# An antibody Fv against an Aquificota UPF0033 domain-containing protein

Target sequence: MGRVIRLDVRDMEPPQPLVEISRRLGELEEGDRLEVLGSRPFVNLIPRLEELGFKYSIEEVEEGYLLTVER

Starting Fv, heavy and light variable domains: VH: EVQLVQSGAEVKKPGSSVKVSCKASGYNFSNSDINWVRQAPGQGLEWMGEITILMDISFYAQKFQGRVTITADKSTSTAYMELSSLRSEDTAVYYCARLLRGVSEYRALGYWGQGTTVTVSS VL: DIQMTQSPSSLSASVGDRVTITCRISENTNGNIAWYQQKPGKAPKLLIYAADKLEDGVPSRFSGSGSGTDFTLTISSLQPEDFATYYCQHSSIIPMTFGQGTKLEIK

Predicted complex (target, then binder):
């Protein structure tokens, strides 16, 4: 039974979104899910997420972009 | 128990570089960060930068941008801080530290190395 | 960058005194303030995080309070081992910044 961790980075200036997302990814355990709401589509994260074997999706939503990550 | 053990004291000449190591134990090294903070004699604490170990991404204070490089070796659970073009005002104790686990959203530095004294003199 | 100003820069006090150290921040940062104790030749030790949360193992005579731009560390009854330098730190965004320190000495 994993946690769902929610993070809103829409009001952060670069590089702060990356600082916070990276911190949370490092703490993600098996079964946990990270949901990140941002202003931009997270394209710079994709190669790192794939390299590290995370499962992820990026969805355009009314409030911006929703990144969902699982281990 | 979380431990951060740093390399020993160094004496350097102006214009040279120094590389300080910080070996972590007692936790999964890849699941956290390492921050670097320095303290000149009789002065306060100054944040230099950090590395997110898992993502291998470093962030630096503007003052040190271009002179500092922060890296990590996951296989040895060791972080490094290298400061180049040393000047006498870089004489300080250099600390590695990591965020308090479980409440890292507050970004408080809960675990500290013992410090590494770097002396820059001609 | 966020500037942090501690007050006083130094003070002398006696065992048993109530001591208050203040930290003023140049901008409102949602209260992510930490307080550290540092003894000569030693690394800083975290006392308080998130303005008012006591780190495990820190004696209950230490407390933090404040909001907005003004924050306070209080030692309710000073003990001999409390003579040290104290730093506040903001950490809401990078770069992290520290106050200039408050040196607490035996009277």
């Amino acid at each position: 039974m994993g946690r769902v961790i929610r993070l809103d980075v829409r009001d952060m200036e670069p590089p702060q979104p990356l600082v916070e997302i990276s911190r949370r990814l490092g703490e993600l355990e098996e079964g946990d899910r990270l949901e990140v709401l941002g202003s931009r589509p997270f394209v710079n994260l994709i190669p790192r997420l794939e390299e590290l074997g995370f499962k992820y999706s990026i969805e355009e939503v009314e409030e911006g972009y929703l990144l969902t990550v699982e281990r | 128990e979380v431990q951060l053990v740093q390399s020993g004291a160094e004496v350097k000449k102006p214009g040279s570089s120094v590389k300080v190591s910080c070996k972590a134990s007692g936790y999964n090294f890849s699941n956290s960060d390492i921050n670097w903070v320095r303290q000149a004699p009789g002065q306060g604490l100054e944040w230099m930068g950090e590395i997110t170990i898992l993502m291998d991404i470093s962030f630096y204070a503007q003052k040190f941008q271009g002179r500092v490089t922060i890296t990590a070796d996951k296989s040895t659970s060791t972080a490094y801080m290298e400061l180049s073009s040393l000047r006498s005002e870089d004489t300080a104790v250099y600390y590695c530290a990591r965020l308090l686990r479980g409440v890292s959203e507050y970004r408080a530095l809960g675990y500290w190395g013992q410090g590494t004294t770097v002396t820059v003199s001609s | 960058d966020i500037q942090m100003t501690q007050s006083p820069s130094s003070l002398s006090a006696s065992v048993g005194d109530r001591v208050t150290i203040t930290c003023r921040i140049s901008e409102n940062t949602n209260g992510n303030i930490a307080w550290y104790q540092q003894k000569p030749g030693k690394a800083p030790k975290l006392l308080i995080y998130a303005a008012d949360k006591l780190e495990d193992g820190v004696p209950s005579r230490f407390s933090g309070s404040g909001s907005g731009t003004d924050f306070t560390l209080t030692i309710s009854s000073l003990q001999p081992e409390d003579f040290a330098t104290y730093y506040c730190q903001h950490s809401s965004i990078i770069p992290m910044t520290f106050g200039q320190g408050t040196k607490l000495e035996i009277k």

The site on this UPF0033 domain-containing protein was largely helical. One stretch of the target presented Gln16, Leu18, Val19, Ser22, Arg23, Leu25, Gly26 and Glu27, and another supplied Arg48 and Leu52, with Pro15 and Phe54 in adjoining loops.

In the starting design, CDR-H2 laid heavy Leu54, Met55, Ile57 and Phe59 across the site's mostly nonpolar portion. Heavy Ser104 in CDR-H3 met target Arg23 and Glu27, while light Ile93 and Ile94 in CDR-L3 covered target Gln16 and Val19. Binder residues are marked heavy or light and numbered sequentially along each chain. All structures and all gains, losses and neutral effects described here are computational estimates, not measurements.

## Trial 1. Heavy p.Met55Gln

Heavy p.Met55Gln was a large loss for predicted binding. The methionine had rested against target Ser22, Leu25 and Arg48, with its backbone hydrogen-bonded to that arginine. The variant could not be placed reliably on the target. Glutamine has a similar reach but ends in a polar amide, which suggests that nonpolar character mattered here.

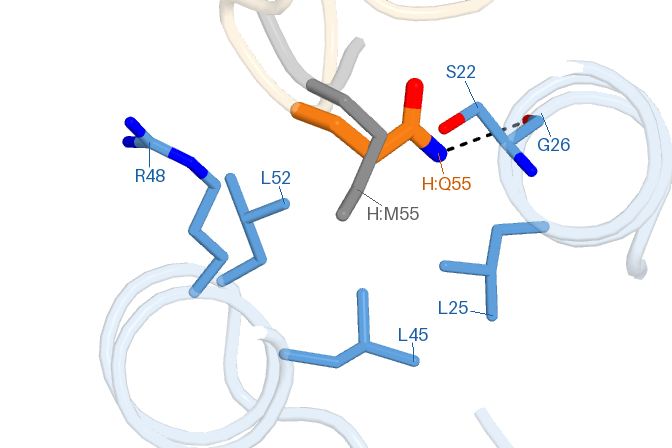
Heavy p.Met55Gln, with the old side chain in gray, the new one in orange, and target Ser22, Leu25, Gly26, Leu45, Arg48 and Leu52 in blue. Dashes in these pictures mark polar contacts in a single prediction; the text counts only contacts that most of the models share.

## Trial 2. Heavy p.Asn31Val and p.Met55Ile

It would seem that heavy p.Asn31Val with p.Met55Ile left computed affinity far lower. Heavy Asn31, in CDR-H1, had only grazed target Gly26 and Glu27, whereas heavy Met55 had been well packed. No dependable complex emerged. The shorter, branched isoleucine may have fitted poorly in methionine's place, although the edits were not separated.

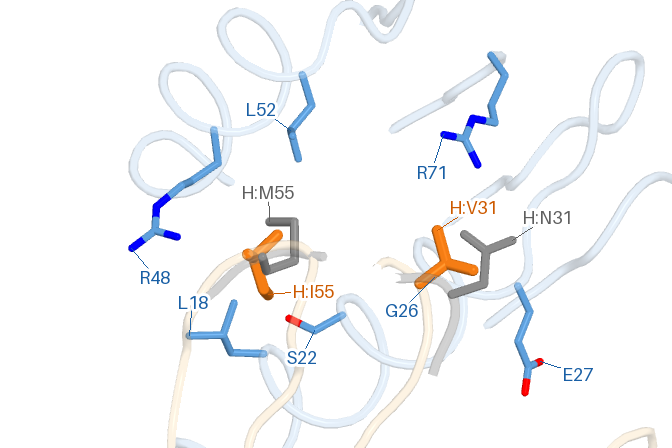
Heavy p.Met55Ile and p.Asn31Val laid onto the earlier design's pose, with target residues including Ser22, Gly26, Glu27 and Arg48.

## Trial 3. Heavy p.Asp56Glu and p.Ser104Arg

The pairing of heavy p.Asp56Glu and p.Ser104Arg underperformed the best design so far in the predictions. Heavy position 56 exchanged a backbone hydrogen bond to target Arg48 for a glancing contact. Heavy Ser104 had hydrogen-bonded to target Arg23 and Glu27, but arginine merely brushed target Arg24. A salt bridge appeared between heavy Glu50 and target Arg23, apparently too little compensation.

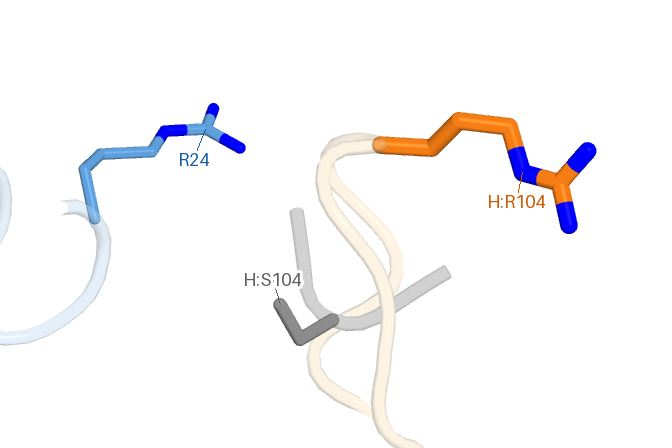
Heavy p.Ser104Arg beside target Arg24, with the old binder laid onto the new pose.

## Trial 4. Heavy p.Met55Phe

In terms of modelled binding, heavy p.Met55Phe was a long step backward. Methionine's fit against target Ser22, Leu25 and Arg48 gave way to a complex too uncertain to interpret. Hydrophobicity alone seemed insufficient: a rigid ring probably could not follow a contour that suited a slender, flexible chain.

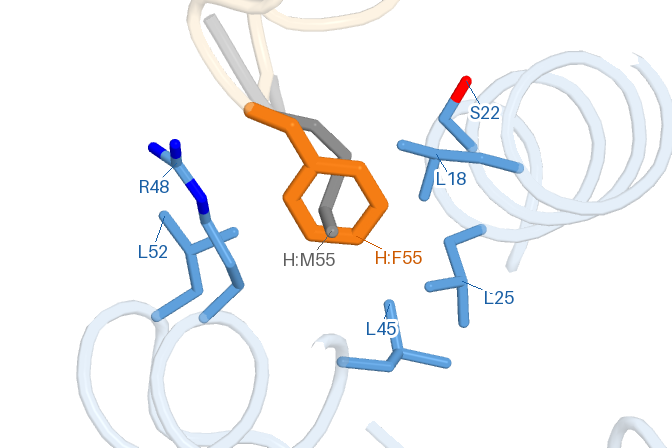
Heavy p.Met55Phe among target Leu18, Ser22, Leu25, Leu45, Arg48 and Leu52.

## Trial 5. Heavy p.Ser104Gly

Heavy p.Ser104Gly was a gain for predicted binding and was carried forward. Serine's hydrogen bonds to target Arg23 and Glu27 disappeared, and the glycine made a backbone hydrogen bond to target Arg24. Elsewhere in CDR-H3, heavy Arg101 gained a hydrogen bond to the backbone of target Gly26, and heavy Arg107 formed a salt bridge with target Glu20. Glycine permits backbone angles that other residues resist, so it may have let the whole loop settle more favorably.

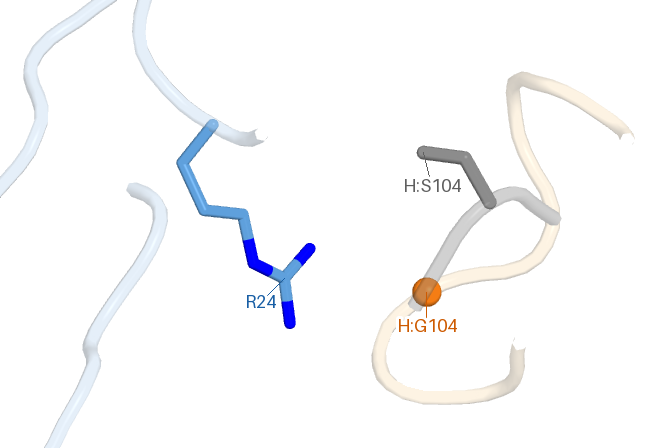
Heavy p.Ser104Gly beside target Arg24, with the old binder laid onto the new pose.

## Trial 6. Heavy p.Thr52Val and light p.Ser92Thr

Heavy p.Thr52Val with light p.Ser92Thr appeared to leave expected affinity lower. The valine kept threonine's contact with target Ser22 and also reached target Arg23. Light position 92 retained its backbone hydrogen bonds to target Gln16 and Arg23 but lost its bond to target Glu20.

Nearby, heavy Leu54 shifted from target Leu25 and Leu52 to Gly26, while heavy Asn31 traded packing against target Gly26 for hydrogen bonds to the backbone of target Gly26 and Leu28. The lost nonpolar contact may have been costly, but neither edit could be singled out.

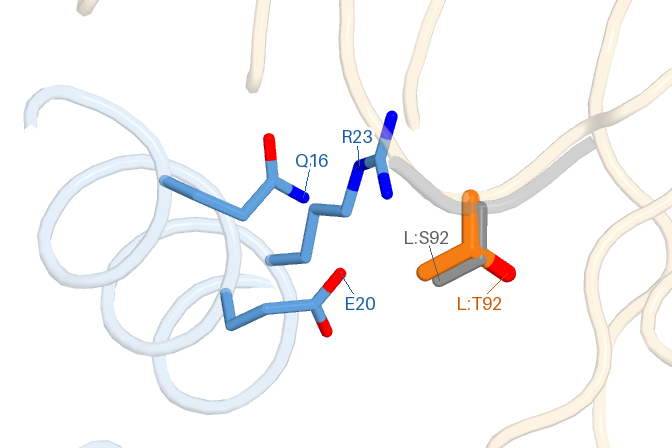
Light p.Ser92Thr with target Gln16, Glu20 and Arg23.

## Trial 7. Heavy p.Arg101Tyr and light p.Met96Glu

Together, heavy p.Arg101Tyr and light p.Met96Glu fell far short of the best design so far in computed binding. The tyrosine lay against target Arg23 and Glu27, giving up arginine's hydrogen bond to the backbone of target Gly26. In CDR-L3, glutamate turned methionine's faint contact with target Arg23 into a salt bridge. Heavy Leu54 also replaced heavy Asn31 against target Gly26. Either the missing hydrogen bond or the cost of stripping water from a new charge could have contributed.

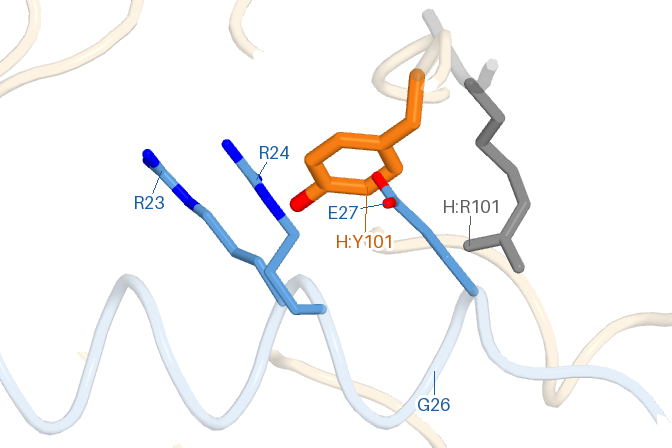
Heavy p.Arg101Tyr with target Arg23, Arg24, Gly26 and Glu27.

## Trial 8. Light p.Ser92Asp

For predicted binding, light p.Ser92Asp was neither a gain nor a loss, and it was not kept. The backbone hydrogen bonds to target Gln16 and Arg23 survived. Aspartate added a salt bridge with target Arg23, and heavy Arg107 gained one with target Glu27. However, the new carboxylate sat close to target Glu20, serine's former partner, so attraction and repulsion plausibly cancelled.

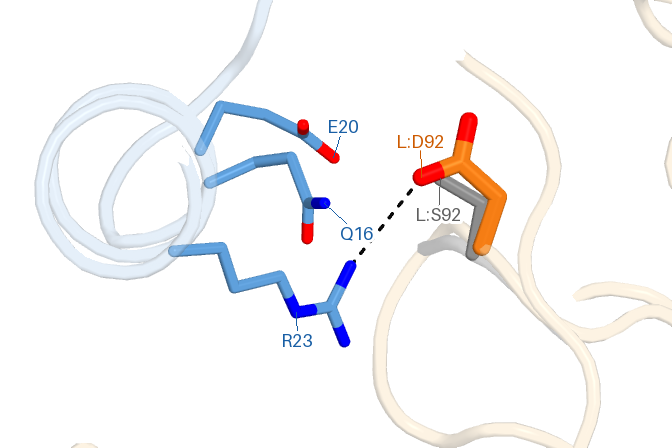
Light p.Ser92Asp with target Gln16, Glu20 and Arg23.

## Trial 9. Heavy p.Ile57Gln

Heavy p.Ile57Gln was a loss for modelled binding. Isoleucine had packed against target Leu18 and Arg48, while glutamine kept only the leucine. Heavy Leu54 gained a backbone hydrogen bond to target Arg48 and heavy Arg101 met target Glu27, but heavy Lys74 brought a like charge near target Arg48. An arginine's hydrocarbon stem offers a packing surface, which isoleucine probably suited better.

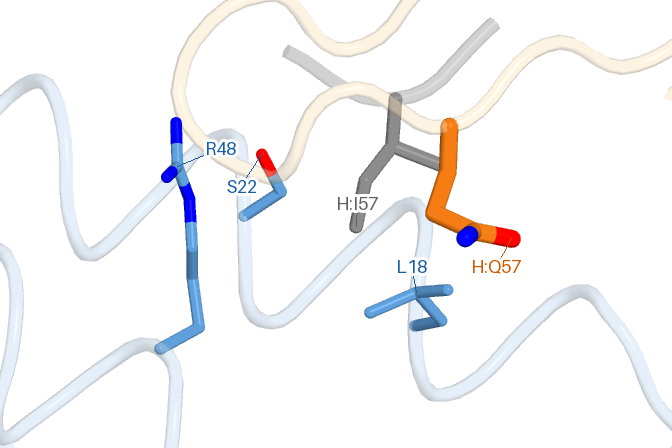
Heavy p.Ile57Gln with target Leu18, Ser22 and Arg48.

## Trial 10. Heavy p.Asp56Glu

It would seem that heavy p.Asp56Glu, now made alone, left computed affinity lower. In the best design so far, the aspartate scarcely reached target Arg48. The longer glutamate formed a salt bridge with it, and heavy Tyr106 gained a backbone hydrogen bond to target Arg23. These apparently favorable contacts did not explain the result.

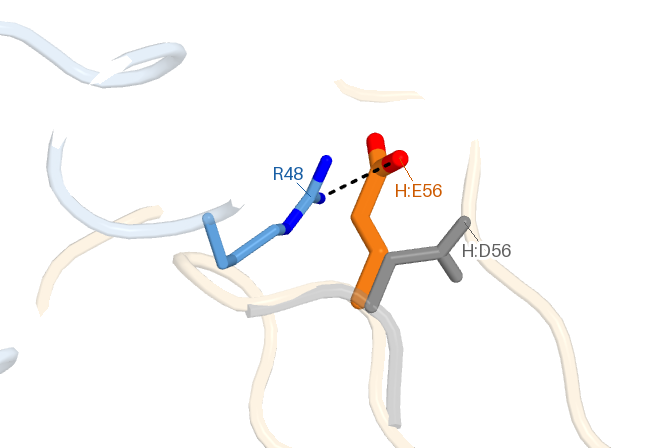
Heavy p.Asp56Glu beside target Arg48.

## Trial 11. Heavy p.Ile57Asp

Set against the best design so far, heavy p.Ile57Asp was predicted to underperform. Isoleucine's packing against target Leu18 and Arg48 was replaced by a salt bridge to that arginine and a close, hydrogen-bonded contact with target Ser22. Heavy Thr52 gained contacts too, but heavy Asn31, Leu54 and Met55 lost packing against target Gly26, Leu25 and Arg48, respectively, and heavy Asp33 approached the like-charged target Glu27. As with glutamine, polar interactions seemed a poor substitute for nonpolar fit.

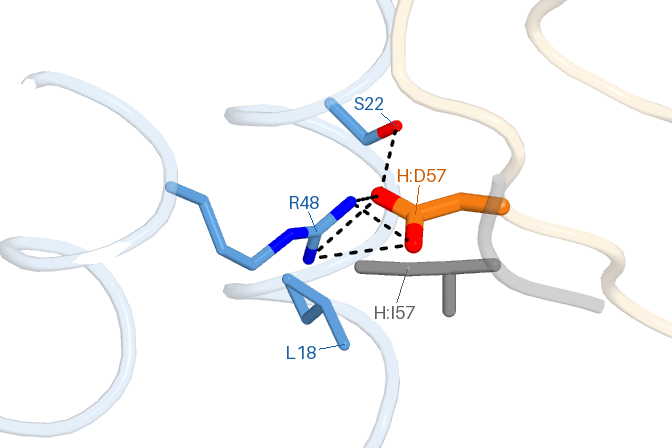
Heavy p.Ile57Asp with target Leu18, Ser22 and Arg48.

## Trial 12. Heavy p.Met55Tyr and p.Arg101His

In terms of expected binding, heavy p.Met55Tyr with p.Arg101His was a major step backward. The edits removed both the methionine lying against target Ser22, Leu25 and Arg48 and the arginine bonded to target Gly26. No trustworthy arrangement was found for the variant. The result echoed that of phenylalanine at heavy position 55, though the histidine may have shared responsibility.

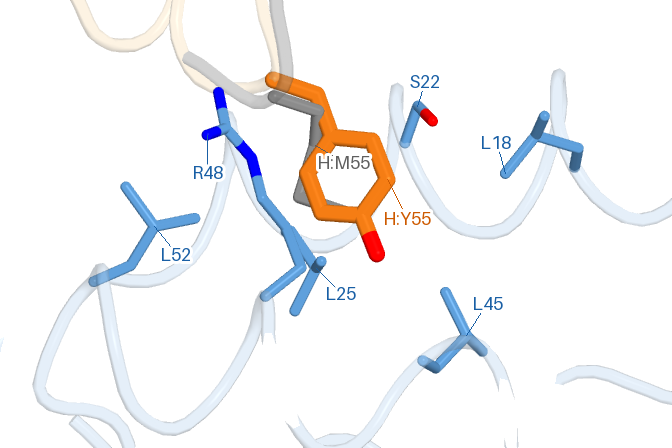
Heavy p.Met55Tyr among target Leu18, Ser22, Leu25, Leu45, Arg48 and Leu52.

## Trial 13. Heavy p.Ile34Met and p.Val103Leu

Heavy p.Ile34Met with p.Val103Leu was a gain for predicted binding, and both edits were carried forward. Neither heavy position 34 in CDR-H1 nor 103 in CDR-H3 touched the target consistently, before or after, so the contacts offered no explanation. Altered internal packing or loop shape was possible, and the benefit could be assigned only to the pair.

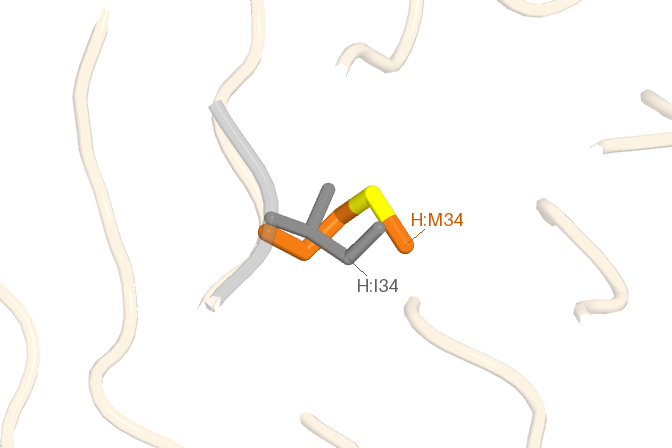
Heavy p.Ile34Met, with no target residue close enough to be drawn.

## Trial 14. Heavy p.Glu50Asp

Heavy p.Glu50Asp appeared to leave modelled affinity much lower. In the best design so far, this CDR-H2 glutamate formed a salt bridge with target Arg23. Aspartate, with the same charge but one methylene fewer, made no lasting target contact. Light Ser92 also lost its hydrogen bonds to target Gln16 and Glu20, although heavy Arg107 no longer sat near the like-charged target Arg24. Reach apparently mattered both for the salt bridge and for the neighboring contacts.

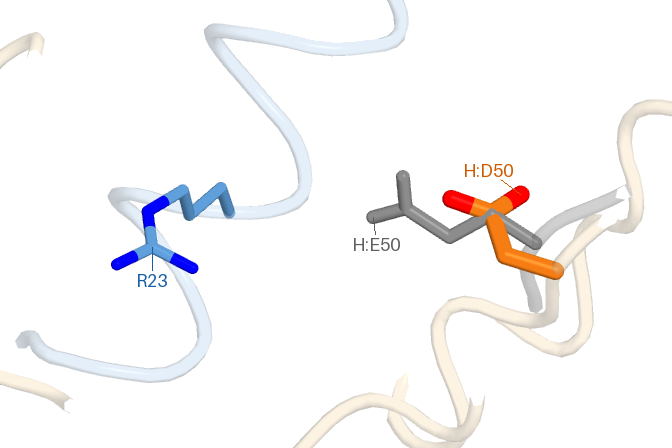
Heavy p.Glu50Asp with target Arg23.

## Trial 15. Heavy p.Met55Arg and light p.Ile93Asn

The combination of heavy p.Met55Arg and light p.Ile93Asn trailed the best design so far by a wide predicted margin. Light Ile93 had rested on target Gln16, and heavy Met55 on target Ser22, Leu25 and Arg48. The variant's placement was too uncertain to yield new contacts. A positive charge beside target Leu25 and Arg48 was a likely liability, but its effect was not isolated.

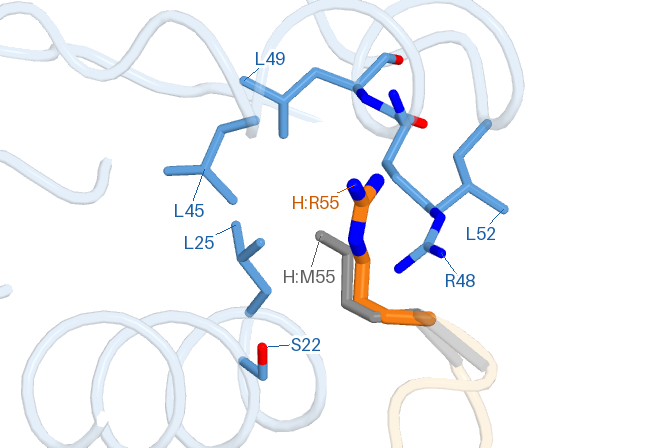
Heavy p.Met55Arg laid onto the earlier design's pose, among target Ser22, Leu25, Leu45, Arg48, Leu49 and Leu52.

## Trial 16. Heavy p.Tyr106Phe

In terms of computed binding, heavy p.Tyr106Phe was neither an advance nor a setback, and tyrosine stayed. Neither ring at this CDR-H3 position engaged the target steadily, suggesting that the hydroxyl contributed little to recognition.

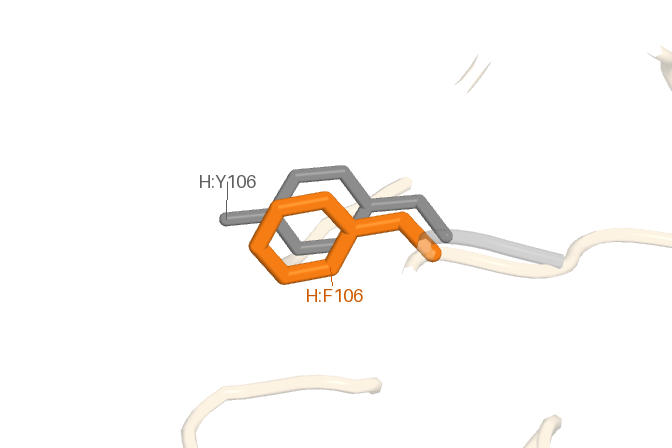
Heavy p.Tyr106Phe, with no target residue near enough to be shown.

## Trial 17. Light p.Ser91Ala

Light p.Ser91Ala was predicted to be binding-neutral and was not retained. This CDR-L3 serine had no persistent target contact, whereas alanine made a backbone hydrogen bond to target Arg23. That bond required no side-chain hydroxyl and seemed to bring little net benefit.

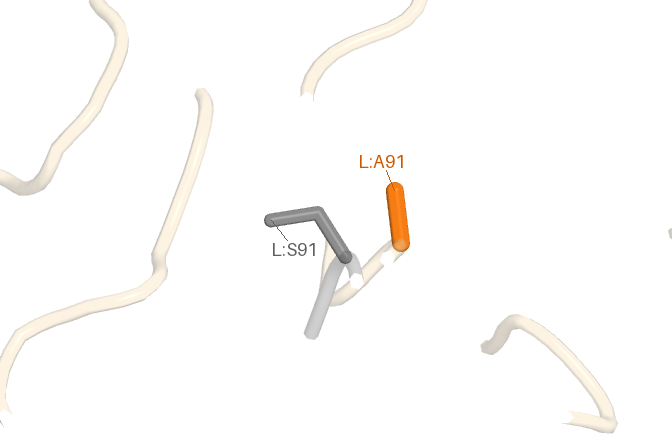
Light p.Ser91Ala, with no target residue close enough to be drawn.

## Trial 18. Heavy p.Phe59Trp and p.Leu99Asp

It would seem that heavy p.Phe59Trp with p.Leu99Asp left predicted affinity lower. Tryptophan preserved phenylalanine's contacts with target Pro15 and Val19 but lost target Leu18. In CDR-H3, aspartate replaced leucine's packing against target Arg23 with a salt bridge. Meanwhile, the bridges from heavy Glu50 to target Arg23 and from heavy Arg107 to target Glu20 vanished, as did the proximity of heavy Arg107 to target Arg24. The new acid may have displaced an established partner, though either edit could have caused the decline.

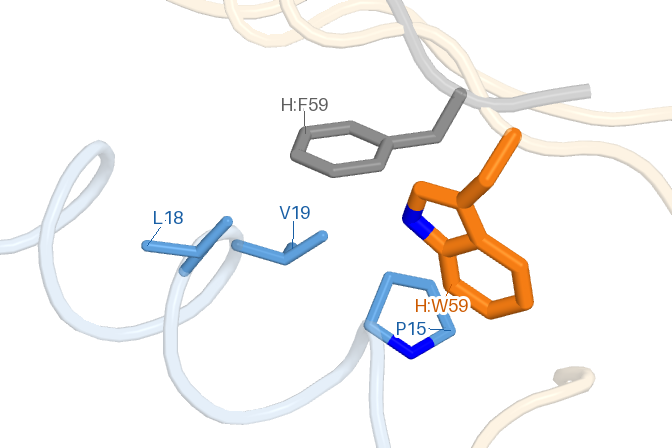
Heavy p.Phe59Trp with target Pro15, Leu18 and Val19.

## The resulting design

The best design overall came from trial 13 and carried heavy p.Ile34Met, p.Val103Leu and p.Ser104Gly. It was predicted to bind far better than the starting Fv, with a confidently modelled interface.

Final sequence: VH: EVQLVQSGAEVKKPGSSVKVSCKASGYNFSNSDMNWVRQAPGQGLEWMGEITILMDISFYAQKFQGRVTITADKSTSTAYMELSSLRSEDTAVYYCARLLRGLGEYRALGYWGQGTTVTVSS VL: DIQMTQSPSSLSASVGDRVTITCRISENTNGNIAWYQQKPGKAPKLLIYAADKLEDGVPSRFSGSGSGTDFTLTISSLQPEDFATYYCQHSSIIPMTFGQGTKLEIK

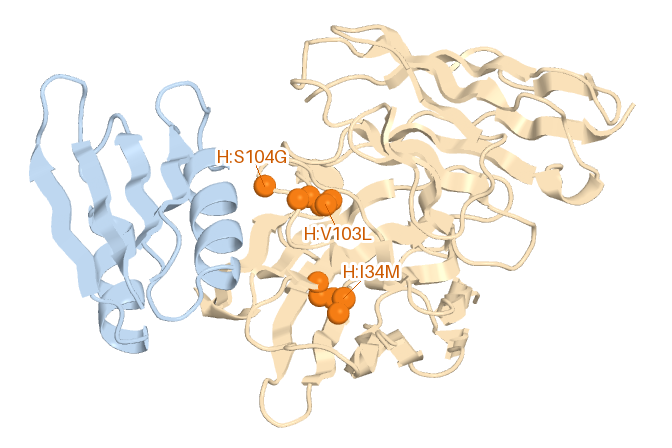
The whole final complex, with the target in pale blue, the binder in pale orange, and the side chains that differ from the start as orange spheres.

## What this target wants from a binder

The predictions favored a closely fitted nonpolar CDR-H2. Heavy Leu54 covered target Leu25, Leu52 and Phe54; heavy Ile57 lay against target Leu18 and Arg48; and heavy Phe59 met target Pro15, Leu18 and Val19. Among them, heavy position 55 appeared to need methionine's flexible, unbranched, nonpolar chain. Glutamine and phenylalanine each fared far worse alone, as did isoleucine, tyrosine and arginine alongside other edits.

Around target Arg23, the favored arrangement combined a full-length glutamate at heavy position 50 with packing from heavy Leu99. Heavy Arg101 bonded to the backbone of target Gly26, heavy Arg107 paired with target Glu20, and light Ser92, Ile93 and Ile94 held target Gln16. The computed gains came from glycine at heavy position 104 and, jointly, from heavy Met34 and Leu103, which lacked steady target contacts.

The predictions argued against replacing heavy Met55, shortening heavy Glu50, lengthening heavy Asp56 or making heavy Ile57 polar. They also gave no reward for simply adding salt bridges: every variant in which a newly introduced acid paired with target Arg23 or Arg48 was, at best, neutral for predicted binding.